# Minibinder variants against acylphosphatase

The target is acylphosphatase from Gammaproteobacteria.

Target sequence: MKVCGLRVVGCVQGVGFRLATQDKARALGVLGWVRNLADGSVEVRARGPSQSVDQLIAWLWQGPPTAKVHAVQETDSAGDDYSGREAFVIR

Starting binder: SPEINEIMKNIMAKNFAGSPKLAKLGEEMAEEMKKVEPDDAIRAFMKVATAHYEIFIAGDPKESEKEKEKKLAKEIKKAIKKLKKLQ

Predicted complex (target, then binder):
Amino acid sequence: MKVCGLRVVGCVQGVGFRLATQDKARALGVLGWVRNLADGSVEVRARGPSQSVDQLIAWLWQGPPTAKVHAVQETDSAGDDYSGREAFVIR
Amino acid sequence: SPEINEIMKNIMAKNFAGSPKLAKLGEEMAEEMKKVEPDDAIRAFMKVATAHYEIFIAGDPKESEKEKEKKLAKEIKKAIKKLKKLQ
Repeated sequence: MKVCGLRVVGCVQGVGFRLATQDKARALGVLGWVRNLADGSVEVRARGPSQSVDQLIAWLWQGPPTAKVHAVQETDSAGDDYSGREAFVIR
Repeated sequence: SPEINEIMKNIMAKNFAGSPKLAKLGEEMAEEMKKVEPDDAIRAFMKVATAHYEIFIAGDPKESEKEKEKKLAKEIKKAIKKLKKLQ
């Protein structure tokens, strides 16, 4: 079991990034959520089997073909709010 | 996992393509990443990939390519050393 918070930096809003992340996470059996941040980055919270979460992290560095990912940074997962405990959701 | 390591190797190969020195270090790092736990490999990769972003993309445009290369090479060598310690 692995829990992490991530910030995705780049040209990542308005390019289908959140929907692609949701689709990838659900295919991997990873729970959590993804949302846009006001600074143009995307925030991800992920919980699941360690191999599945690791695969999601590696995929985030690539993203969908419409995105340009510059960096994926680990963030604090303080307040572990998994309101979507049965699925990965867009917030 | 072999698939996760291949993804990270390909990202490093793309990021370092403009520098034979960085490309060689990236290949060495990728080999060492195969020898540790997936969590440790991912953390090392994220540190180096973040350094690449901070130096080459978000960095000082007045800094020379040679100085940027030298700074990133130090970070890659540090990651290799840590990966070897974790084996």

All structures and outcomes here are computational predictions, with no experimental check behind them.

## 1. I57M

I57M is predicted to be neutral, and the starting design remains the parent. In binder helix 3, isoleucine and methionine both rest against target His70. Contacts added elsewhere, from binder Ile7 to target Gln62 and binder Met46 to target Ile57, bring no advantage.

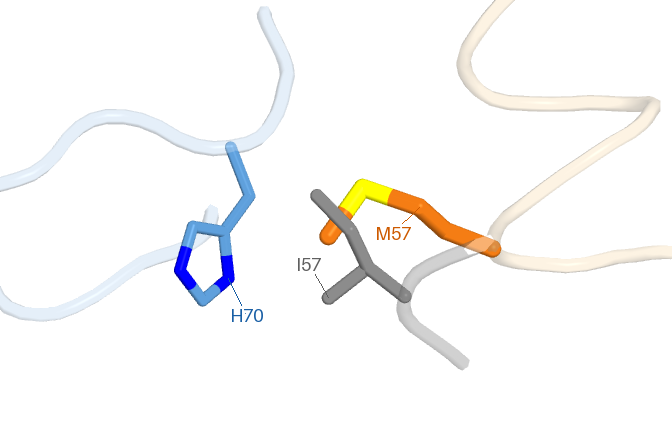
I57M beside target His70, with the old side chain in gray, the new one in orange and the target in blue. Dashes in these pictures mark polar contacts in a single prediction; the description keeps to bonds found in a majority of the models.

## 2. I42L

I42L ranks far better and becomes the parent. Ile42 in binder helix 3 packs only against target Asp54, whereas Leu42 also reaches target Ile57 and Ala58. Binder Met46 gains contact with target Ile57, and binder Asp39 no longer sits close to the like charge of Asp54. Leucine branches farther from the backbone, which probably fits this face of the target helix better.

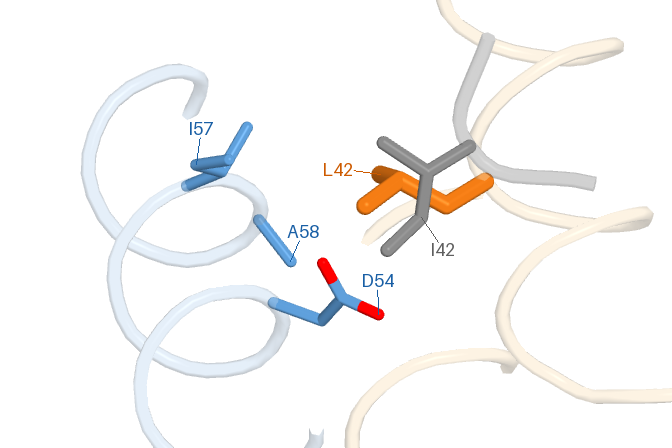
I42L with target Asp54, Ile57 and Ala58.

## 3. F45L

F45L is predicted to be strongly deleterious and is dropped. In the parent, Phe45 of binder helix 3 lies against target Trp61. The variant cannot be placed reliably on the target, so there are no new contacts to explain the loss.

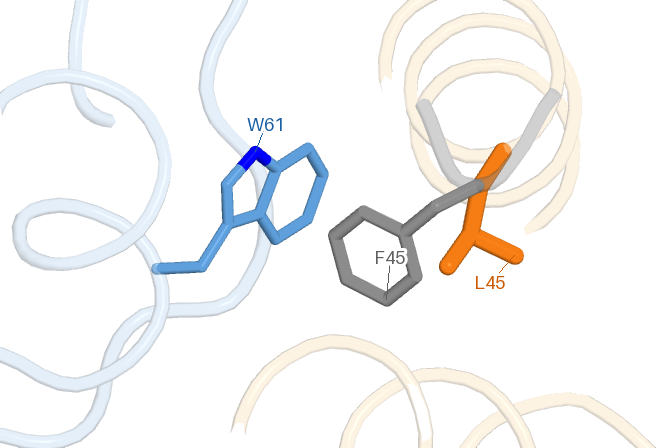
The F45L site with target Trp61.

## 4. F45Y

With F45Y, the design ranks far worse, so Phe45 stays. Binder Tyr45 meets target Trp61 just as phenylalanine does, and the contacts do not account for the drop. The added hydroxyl may be poorly accommodated in nonpolar surroundings.

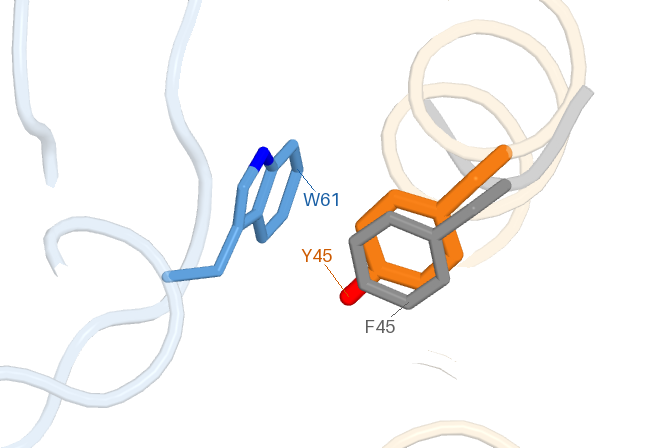
F45Y beside target Trp61.

## 5. I7L

I7L ranks worse and is not kept. Ile7 in binder helix 1 only grazes target Ala58 and Gln62, while Leu7 packs against both. Closer contact does not bring a better rank here, and the reason is unclear.

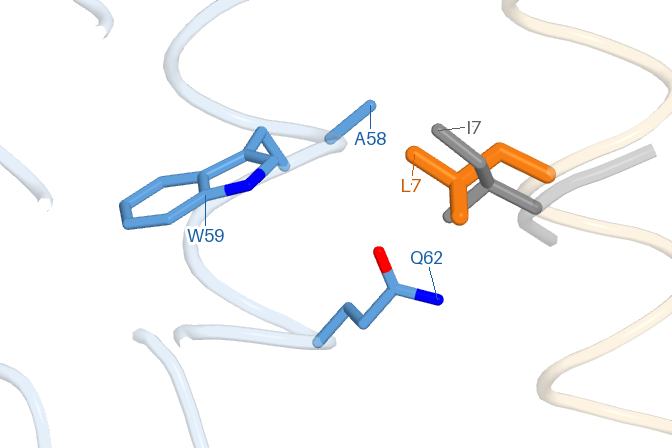
I7L with target Ala58, Trp59 and Gln62.

## 6. M46K

M46K ranks far worse than the parent and is rejected. Met46 in binder helix 3 lies against target Ile57, Trp61 and Glu74. Lys46 gives up that packing and puts a positive charge near target Lys2. Binder Leu42 also loses target Ile57, and binder Asp39 again approaches target Asp54. Charge repulsion and disturbed neighboring contacts are plausible causes.

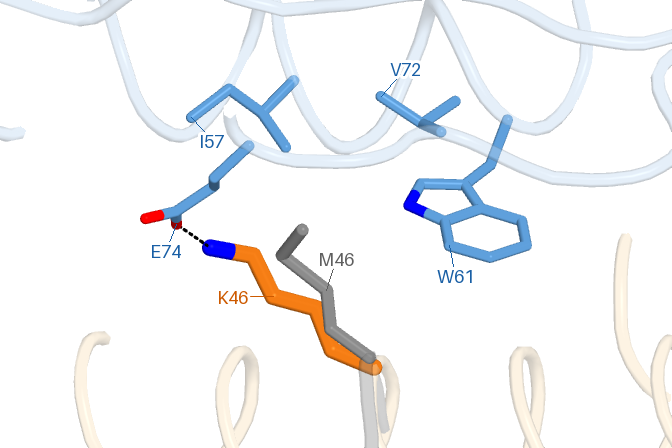
M46K with target Ile57, Trp61, Val72 and Glu74.

## 7. M46E and Y53T

Together, M46E and Y53T are predicted to be strongly deleterious, and neither is kept. In binder helix 3, Glu46 only brushes target Ile57 and Trp61, where methionine packs. Binder Tyr53 covers target Val9, His70 and Ala71; Thr53 retains only His70, adding a hydrogen bond to its backbone. Binder Asp39 also nears target Asp54. Either a charge on a nonpolar patch or the missing ring could be responsible.

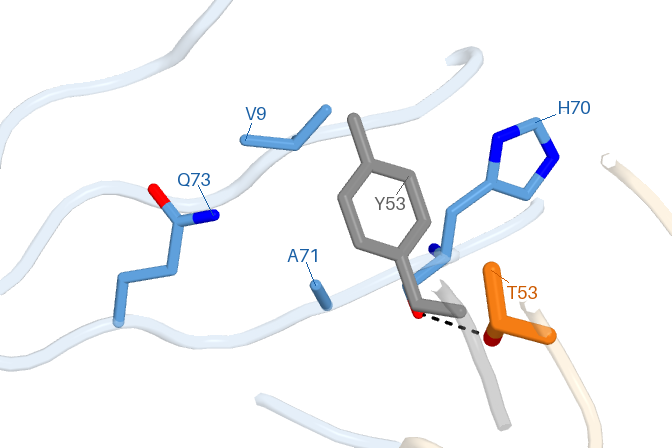
Y53T with target Val9, His70, Ala71 and Gln73.

## 8. M46V

M46V ranks about the same, leaving the parent unchanged. Binder Val46 trades methionine's packing against target Ile57, Trp61 and Glu74 for a light touch on Trp61. That packing therefore seems dispensable, which suggests that lysine's cost at this position comes from its charge.

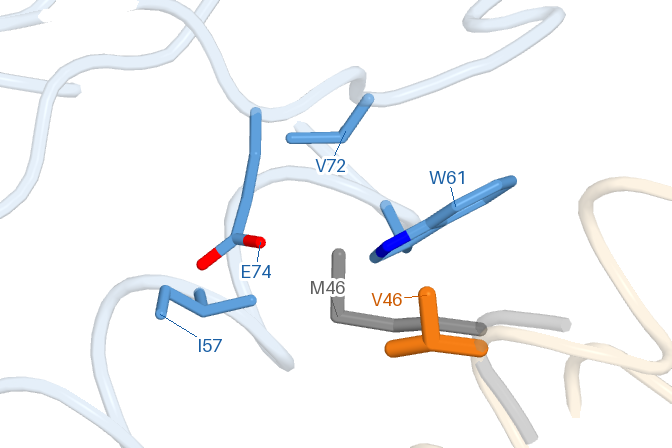
M46V with target Ile57, Trp61, Val72 and Glu74.

## 9. D39S

D39S is predicted to be beneficial and is carried forward. In binder helix 3, both Asp39 and Ser39 make only marginal contact with target Asp54, so packing does not explain the gain. A small neutral residue may relieve lingering repulsion between the two acids.

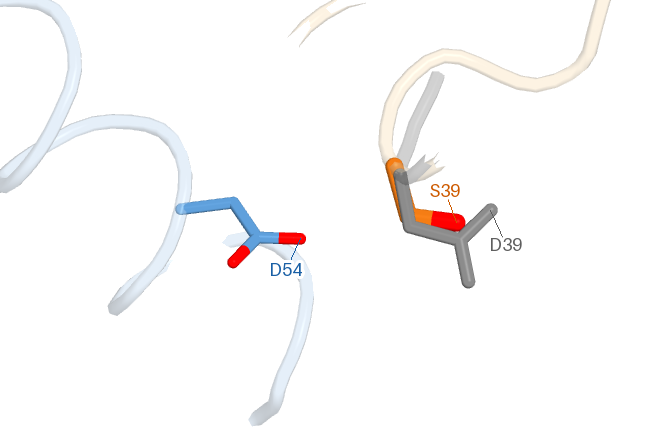
D39S beside target Asp54.

## 10. I7V and S39Y

The pair I7V and S39Y ranks far worse and is discarded. Binder Ile7 lightly touches target Ala58, Trp59 and Gln62, but Val7 reaches only Ala58. Binder Tyr39 skims target Asp54, as serine does, and also target Lys2. Shorter reach at position 7 or extra bulk at 39 might be the cause; the trial cannot separate them.

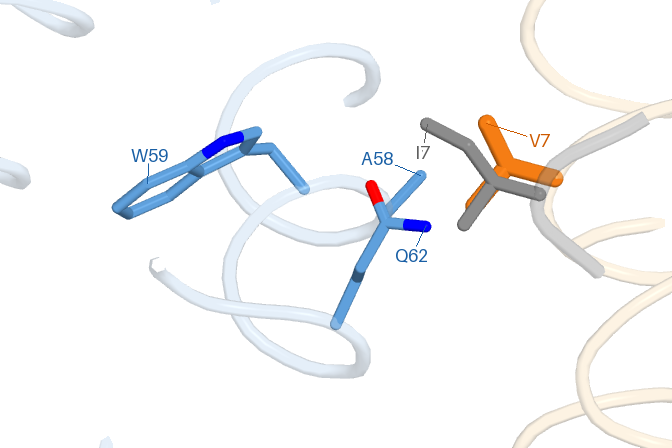
I7V with target Ala58, Trp59 and Gln62.

## 11. E3L and I57E

Combining E3L with I57E ranks worse, so the parent stands. Glu3 in binder helix 1 forms a salt bridge with target Lys24, and binder Ile57 rests on target His70. Neither Leu3 nor Glu57 holds a consistent target contact. Either loss could contribute, since leucine cannot pair with a charge and glutamate offers less nonpolar surface.

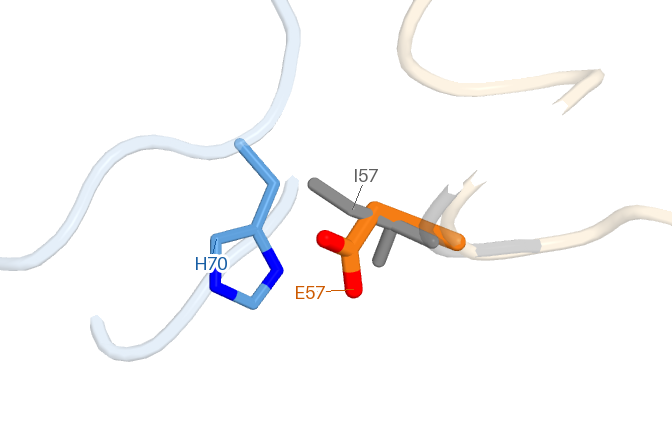
I57E beside target His70.

## 12. I11V and A49M

I11V with A49M ranks better, and both mutations enter the parent. In binder helix 1, Val11 keeps isoleucine's contact with target Trp61 and adds Gln62. In helix 3, Met49 replaces alanine against Trp61, while binder Met46 loses that ring. Binder Ile4 gains packing with target Asp54, and binder Ile7 with target Ala58 and Trp59. Redistributing bulk around Trp61 may seat helix 1 better, though neither mutation can be credited alone.

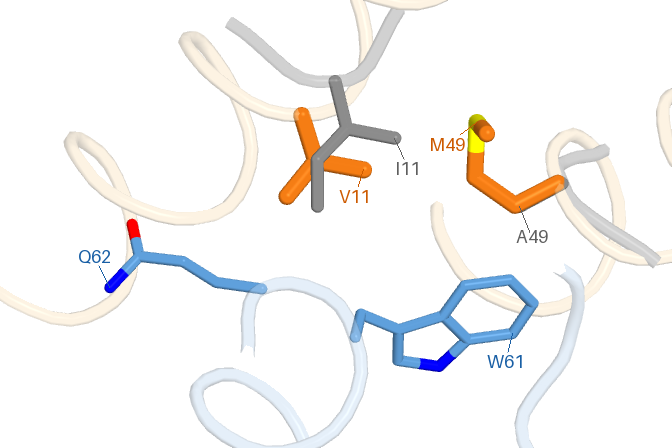
I11V and A49M with target Trp61 and Gln62.

## 13. K82E

K82E is predicted to be neutral and is not adopted. Position 82 lies in binder helix 4, where neither lysine nor glutamate makes lasting contact with the target. This probably explains why the charge reversal is tolerated.

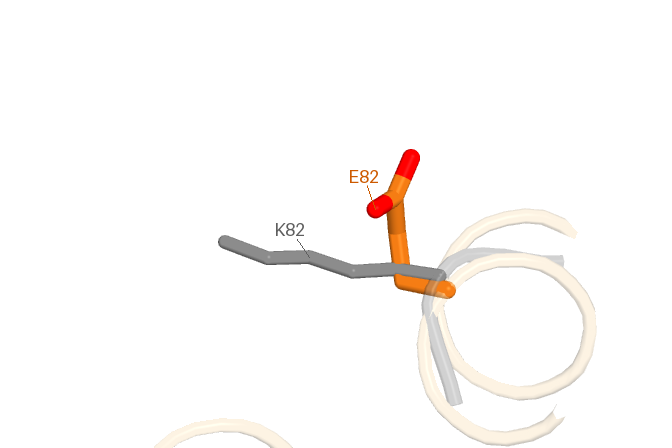
K82E, with no target residue near enough to draw.

## 14. L42E

L42E ranks far worse, and Leu42 is retained. Binder Glu42 still meets target Asp54, now acid against acid, and loses target Ile57 and Ala58. Binder Ile4 loses its packing with target Asp54 and Ala58, and binder Ile7 with target Trp59, although binder Met46 regains target Trp61. Repulsion and lost hydrophobic contact likely unsettle both binder helices.

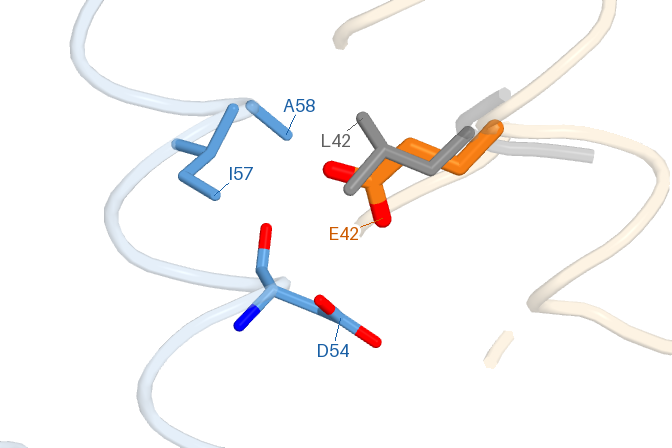
L42E with target Asp54, Ile57 and Ala58.

## 15. S1Y and T50L

S1Y plus T50L leaves the rank essentially unchanged, and neither is carried forward. At the binder's N-terminus, Ser1 grazes target Gln51 and Gln55, and Tyr1 only Gln55. In helix 3, Leu50 packs against target Trp61, which Thr50 scarcely reaches. Binder Lys14 also moves away from target Lys68. These apparently useful changes give no net gain.

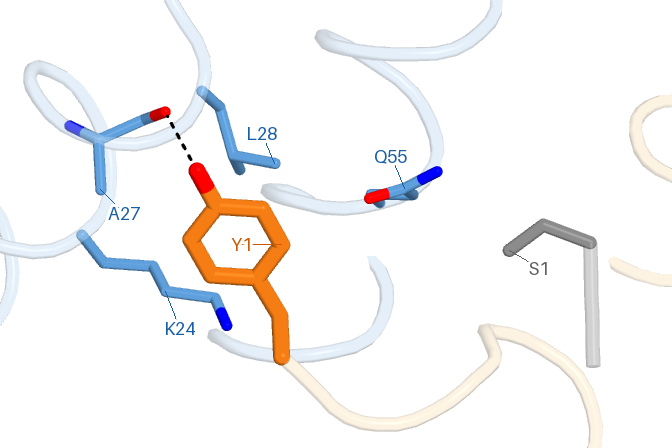
S1Y, with the old binder overlaid on the new pose, and target Lys24, Ala27, Leu28 and Gln55.

## 16. F45V

F45V is predicted to be neutral, so the parent keeps Phe45. Binder Val45 loses the contact with target Trp61, but binder Met8 and Met46 now pack against that ring, and Met8 also meets target Ala58. Binder Lys14 moves away from target Lys68. The methionines may compensate for the missing phenylalanine. Because F45L and F45Y come from an earlier parent, the contrast could reflect either the side chain or its surroundings.

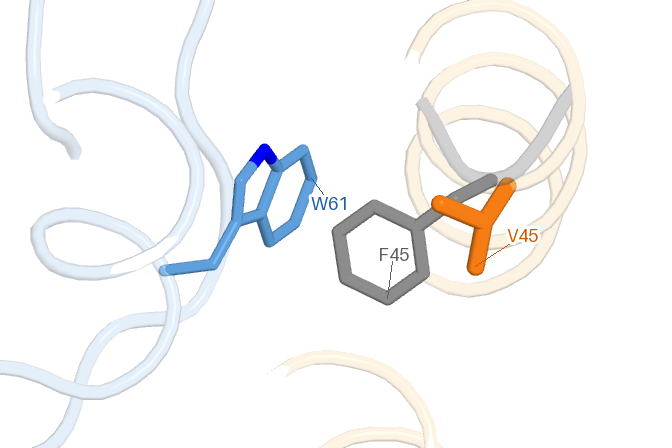
F45V with target Trp61.

## 17. D40E

D40E ranks level with the parent and is not kept. Neither acid at this position in binder helix 3 engages the target consistently. Binder Lys14 again leaves the vicinity of target Lys68 without evident benefit.

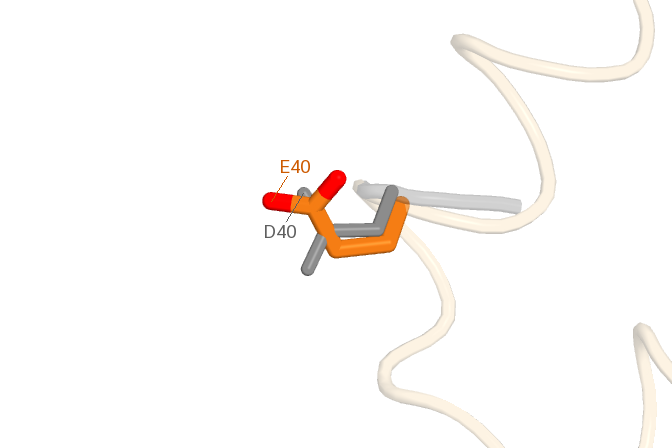
D40E, with no target residue near enough to draw.

## Best design

The best design carries I11V, D39S, I42L and A49M. It ranks far better than the start, and its interface is predicted with confidence.

Final binder: SPEINEIMKNVMAKNFAGSPKLAKLGEEMAEEMKKVEPSDALRAFMKVMTAHYEIFIAGDPKESEKEKEKKLAKEIKKAIKKLKKLQ

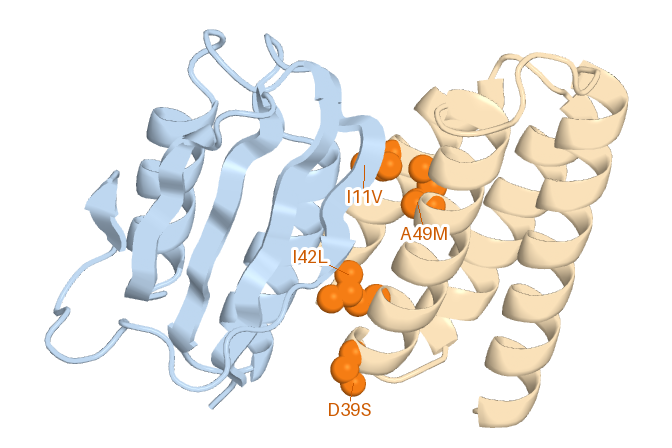
The final complex, with the target in pale blue, the binder in pale orange and side chains that differ from the start as orange spheres.

## What the predictions favor

The predictions favor a mostly hydrophobic face on binder helices 1 and 3. The clearest preference is for leucine at position 42, against target Asp54, Ile57 and Ala58, with a small neutral serine nearby at 39.

Target Trp61 is best served by nonpolar neighbors, here binder Val11, Phe45 and Met49, with Val11 and Met49 supported only as a pair. Position 45 is sensitive but need not always be aromatic, since valine is tolerated in the final parent. Position 46 accepts methionine or valine.

Binder Ile4 and Ile7 lie along the target helix, with isoleucine preferred over leucine at 7. On the target strands, binder Tyr53 covers Val9, His70 and Ala71, though its contribution is not tested alone. Isoleucine or methionine suits binder position 57, against His70.

The predictions argue against acids facing target Asp54, especially at binder position 42, against lysine at 46 near target Lys2, and against leucine or tyrosine at 45, at least in the earlier parent.